Student: The target is peptidyl-tRNA hydrolase: MRGHASPYSNMAAPGTAAGAATATALVQYVVLRGDLARSWSLGAVVAQGCHAALAAAHAHWHHPDTRAYLSAGGAMRTVVLEAPDEAALTALAQTLQQHSIDHEVWTEQPENVPSCLALRPYPKDQVHPHLKKFKLLK

The starting binder is a nanobody: QVQLQESGGGLVQAGGSLRLSCAASGSLDNVFSTGWYRQAPGKEREFVAAILRIGSTRYADSVKGRFTISRDNAKNTVYLQMNSLKPEDTAVYYCAVRKSGLERTFYWGQGTQVTVSS

Where do they meet?

Tutor: Every structure and outcome here is predicted from models of the complex, not measured. With each chain numbered sequentially, the site centres on the target's acidic stretch from Glu108 to Val113, whose loop carries Pro110 and Glu111. All three CDRs and some framework residues meet this stretch. Nearby, the binder reaches target Asp35, Leu36, Ser39, Trp40, Ala44 and Glu86.

Student: What does Ser33→Phe do in the binder's CDR1?

Tutor: The serine hydrogen-bonds to target Glu111. With phenylalanine, predicted binding is greatly reduced and no reliable pose emerges. The ring cannot make that bond and probably lacks room.

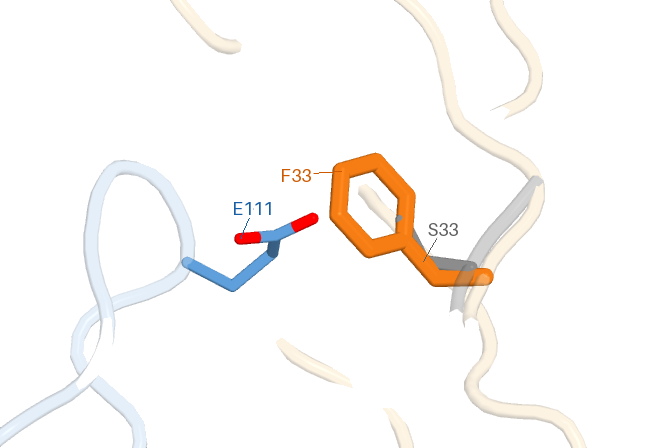
Ser33→Phe is overlaid on the earlier pose beside target Glu111, with the old side chain gray, the new one orange and the target blue. Throughout, dashed lines are the polar contacts of just the one model drawn; some don't hold up in repeat predictions, and the text doesn't count them.

Student: And Arg98→Tyr, in CDR3?

Tutor: Arg98 forms salt bridges with target Glu108 and Glu111. The mutation comes out far behind in the prediction, with no trustworthy placement. A neutral ring presumably cannot replace a positive charge between two carboxylates.

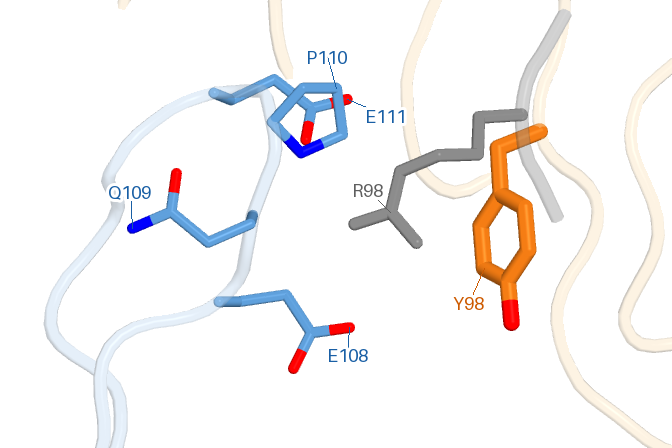
Arg98→Tyr is overlaid on the earlier pose near target Glu108 through Glu111.

Student: What about Ser100→Tyr in the same loop?

Tutor: Ser100 only grazes target Trp40 and Ala44. Tyrosine is expected to enhance affinity, and this variant becomes the working design. It rests against target Ala44, Ala47, Gln48, His51 and Glu108, hydrogen-bonding to Gln48 and His51. Binder Phe106 loses contact with target Pro110, but filling space beyond serine's reach seems to outweigh that.

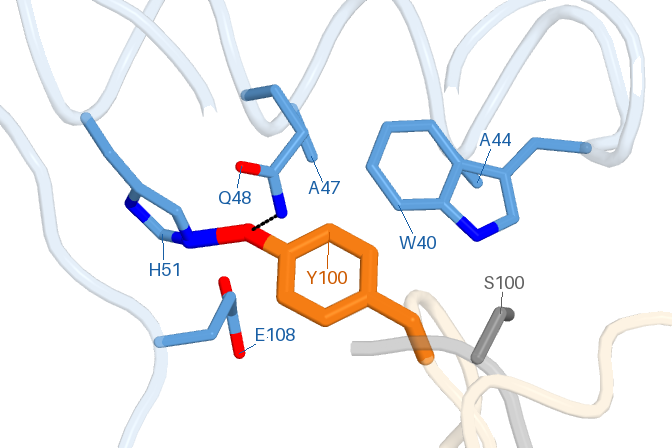
Ser100→Tyr is shown with target Trp40, Ala44, Ala47, Gln48, His51 and Glu108.

Student: On that background, how does Arg98→Trp fare?

Tutor: The arginine still pairs with both target glutamates. Computed binding goes down sharply, and the model cannot place the binder with confidence. As with tyrosine, lost charge and rigid bulk are the likely causes.

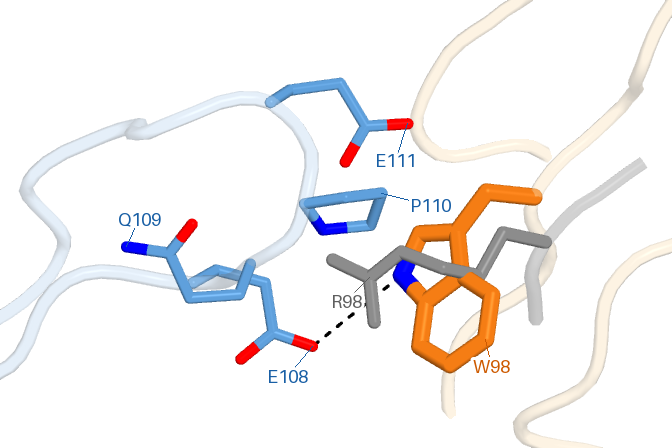
Arg98→Trp appears beside target Glu108 through Glu111.

Student: What happens with Arg58→Ser in CDR2?

Tutor: Arg58 makes a salt bridge to target Glu86 and lies against Glu111 and Val113. Predicted binding is essentially unchanged, so the working design keeps arginine. Serine touches target Glu111 and hydrogen-bonds to its backbone, which may offset the missing salt bridge.

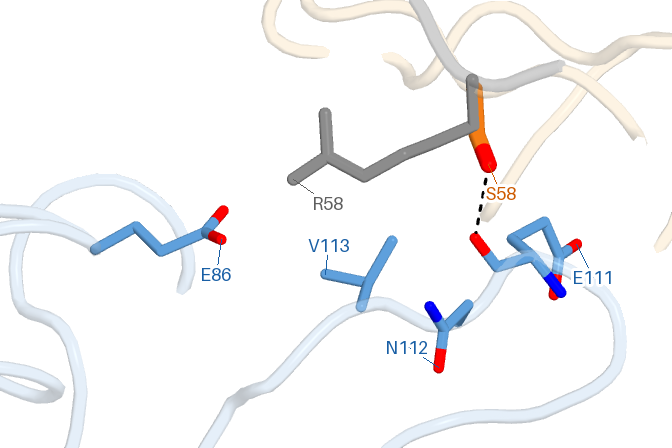
Arg58→Ser is shown with target Glu86, Glu111, Asn112 and Val113.

Student: And Arg58→Tyr?

Tutor: This replaces the same partner of target Glu86. Predicted affinity is much higher, and Tyr58 joins Tyr100 in the working design. It hydrogen-bonds to target Arg33 and Glu86 while leaning on Glu86 and Val113. A hydroxyl can both donate and accept hydrogen bonds, which probably suits this mixed-charge patch. Elsewhere, binder Phe32 shifts toward target Trp40 and Ala44, and binder Ala50 meets target Glu111.

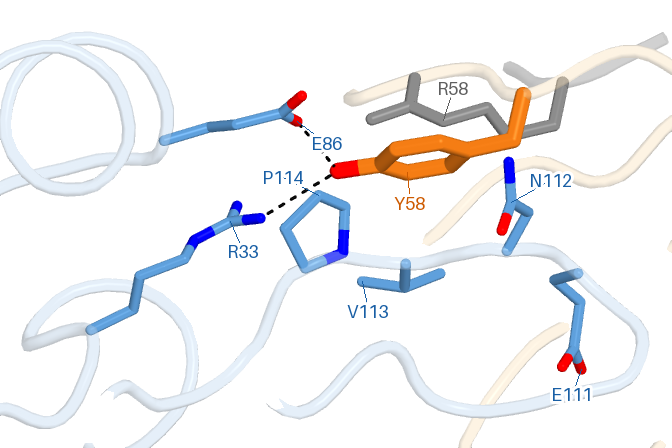
Arg58→Tyr appears among target Arg33, Glu86 and Glu111 through Pro114.

Student: What does the round with Arg98→Thr show?

Tutor: Besides its two salt bridges, Arg98 now contacts target Pro110 and bonds to the Gln109 backbone. Predicted binding is reduced. Threonine hardly reaches target Glu111, while binder Arg104 takes over at target Glu108 and Gln109. That compensation, with less bulk, may explain why it costs less than the aromatics did in earlier designs.

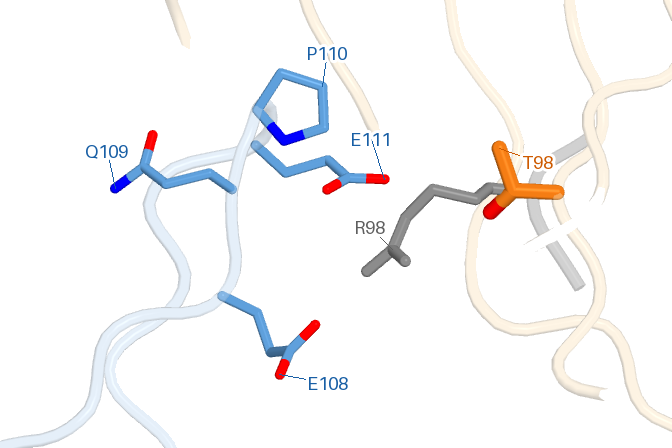
Arg98→Thr is drawn beside target Glu108 through Glu111.

Student: How about Phe106→Leu in CDR3?

Tutor: In the working design, Phe106 again rests on target Pro110. The mutation comes out behind in the prediction. Leucine makes no lasting contact, suggesting that a flat aromatic face suits the proline ring better.

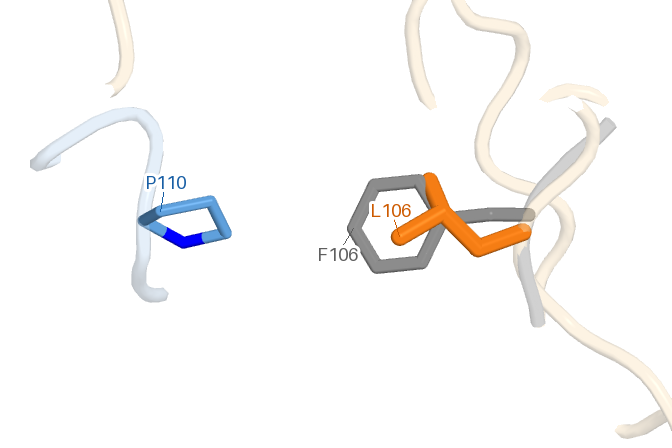
Phe106→Leu is shown with target Pro110.

Student: And Arg53→Asn in CDR2?

Tutor: Arg53 lies against target Ser39. Computed binding goes down. Asparagine holds no steady contact, perhaps because it is too short, and binder Phe32 loses its backbone hydrogen bond with target Trp40.

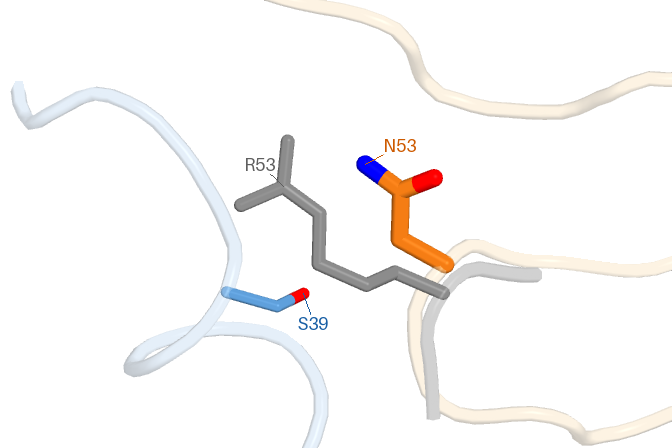
Arg53→Asn is shown with target Ser39.

Student: What follows from Ser33→Arg in the binder?

Tutor: The serine still touches and hydrogen-bonds to target Glu111. Arginine is expected to reduce affinity greatly, and it yields no dependable pose despite the acidic surroundings. Together with the phenylalanine result, this suggests a space too tight for large side chains.

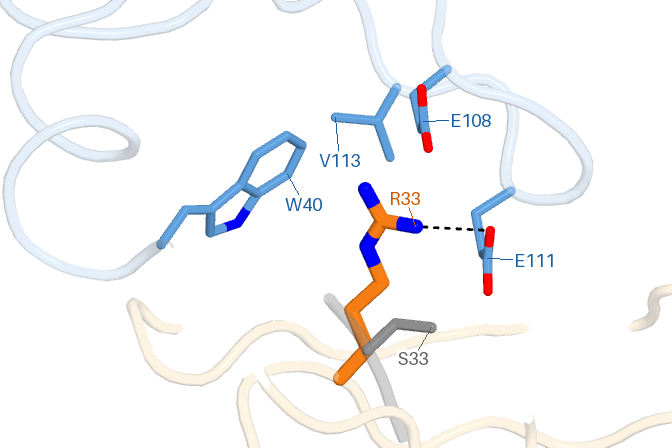
Ser33→Arg appears with target Trp40, Glu108, Glu111 and Val113.

Student: What about Tyr58→Trp?

Tutor: Tyr58 bonds to target Arg33 and Glu86 and covers Val113. Predicted affinity is far lower with tryptophan, and the binder's placement becomes uncertain. The larger ring has no hydroxyl and may not fit where serine, arginine and tyrosine do.

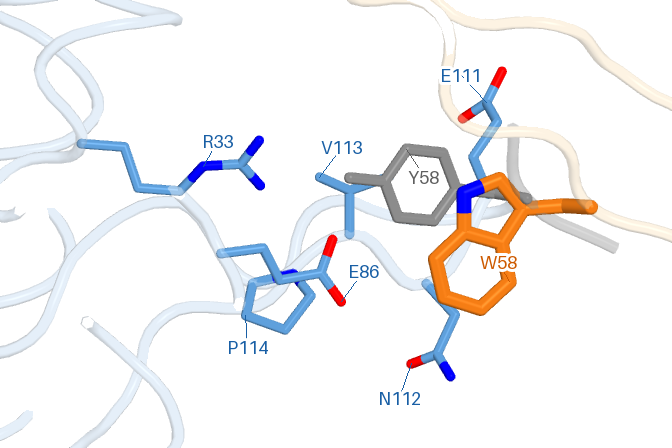
Tyr58→Trp is drawn among target Arg33, Glu86 and Glu111 through Pro114.

Student: How does Ile54→Tyr do in CDR2?

Tutor: Ile54 sits against target Asp35. Computed binding goes down steeply. Tyrosine keeps that contact and adds target Ser39, so its own contacts don't explain the drop. The interface may shift, since binder Phe47 leaves target Pro110 and binder Arg98 no longer packs against target Glu111.

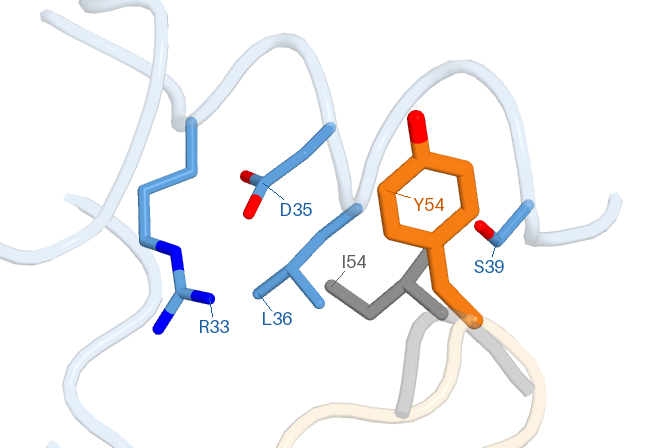
Ile54→Tyr appears with target Arg33, Asp35, Leu36 and Ser39.

Student: And Phe32→Gly in CDR1?

Tutor: Phe32 nestles against target Trp40 and Ala44, and its backbone hydrogen-bonds to Trp40. Glycine comes out far behind in the prediction. It only brushes Trp40, and binder Ser33 and Arg98 lose packing against the target loop. An empty space and a more flexible backbone could both contribute.

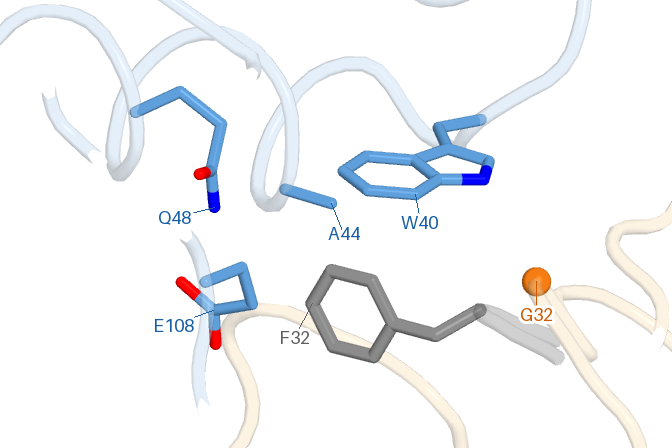
Phe32→Gly is shown with target Trp40, Ala44, Gln48 and Glu108.

Student: What about Phe32→Leu?

Tutor: Starting from the same contacts with target Trp40 and Ala44, predicted binding is about unchanged, and phenylalanine stays. Leucine preserves both the backbone bond and the packing with Trp40, so hydrophobic bulk appears sufficient without an aromatic ring.

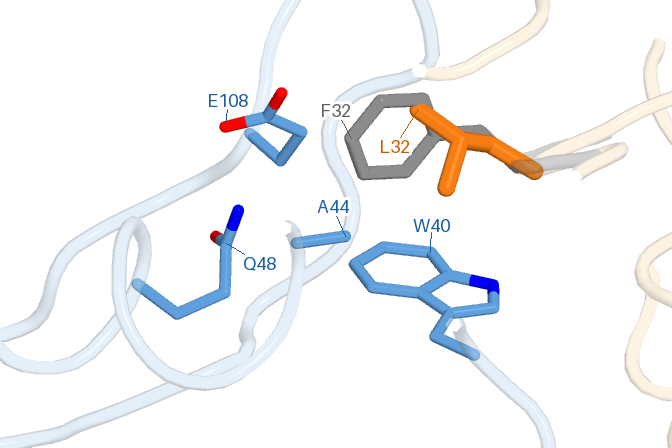
Phe32→Leu is shown with target Trp40, Ala44, Gln48 and Glu108.

Student: What does Ser56→Gly do in CDR2?

Tutor: Ser56 makes only glancing contact with target Arg33. Predicted affinity is lower. Glycine has no stable contact, and binder Phe32 loses its bond to target Trp40. So slight a starting contact explains little, though glycine may loosen CDR2.

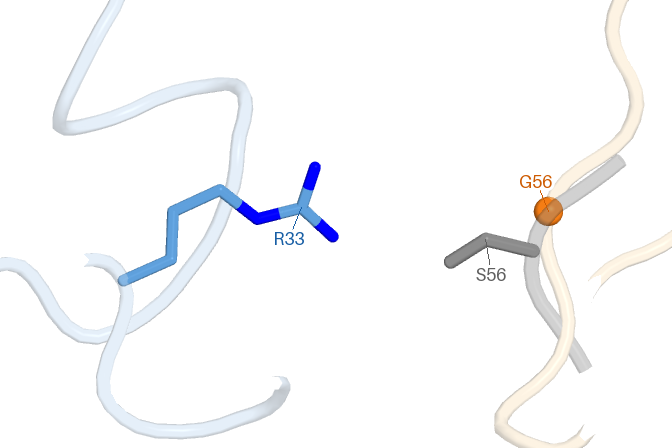
Ser56→Gly is drawn beside target Arg33.

Student: And Ala50→Leu, also in CDR2?

Tutor: Ala50 tucks against target Glu111. Predicted binding is strongly reduced, and no convincing pose remains. Leucine probably crowds the target loop where a methyl group fits.

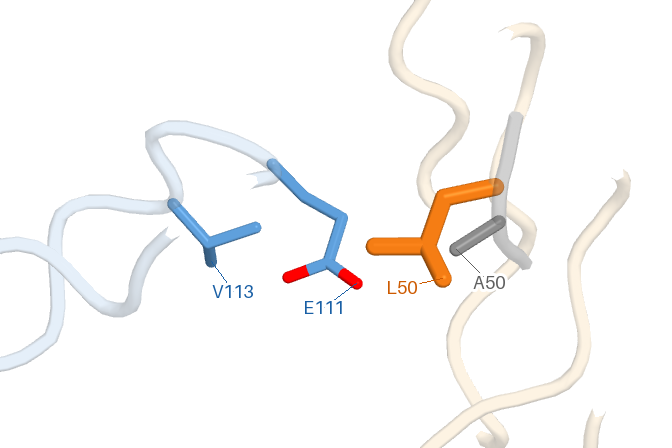
Ala50→Leu appears with target Glu111 and Val113.

Student: Which design is best overall?

Tutor: The one carrying Ser100→Tyr and Arg58→Tyr, with a confidently modelled interface and much higher predicted affinity than the start: QVQLQESGGGLVQAGGSLRLSCAASGSLDNVFSTGWYRQAPGKEREFVAAILRIGSTYYADSVKGRFTISRDNAKNTVYLQMNSLKPEDTAVYYCAVRKYGLERTFYWGQGTQVTVSS

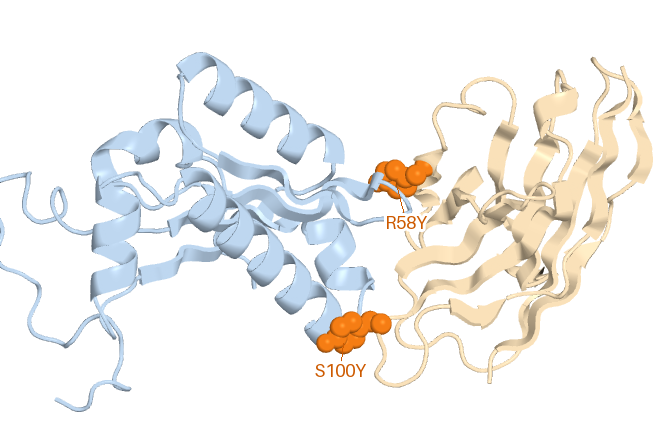
The whole final complex shows the target in pale blue and the binder in pale orange, with Tyr58 and Tyr100 as orange spheres.

Student: So what does this target want from a binder?

Tutor: The predictions favor a close fit around its acidic loop. Binder Arg98 supplies positive charge to target Glu108 and Glu111, while the binder's small Ser33 and Ala50 leave room for Glu111. Binder aromatics Tyr37, Phe47 and Phe106 surround target Pro110, though only Phe106 is probed by mutation.

Beyond that core, they favor tyrosine at binder position 58 for target Arg33 and Glu86, and phenylalanine or leucine at 32 for target Trp40. Binder Tyr100 ends up against target Gly43 and Ala44 without its earlier hydrogen bonds, so its value may lie in packing. At the binder's edge, Arg53, Ile54 and Ser56 each beat the one alternative tried. The changes to avoid are removing the charge at 98, adding bulk at 33, 50 or 54, tryptophan at 58, and glycine at 32 or 56.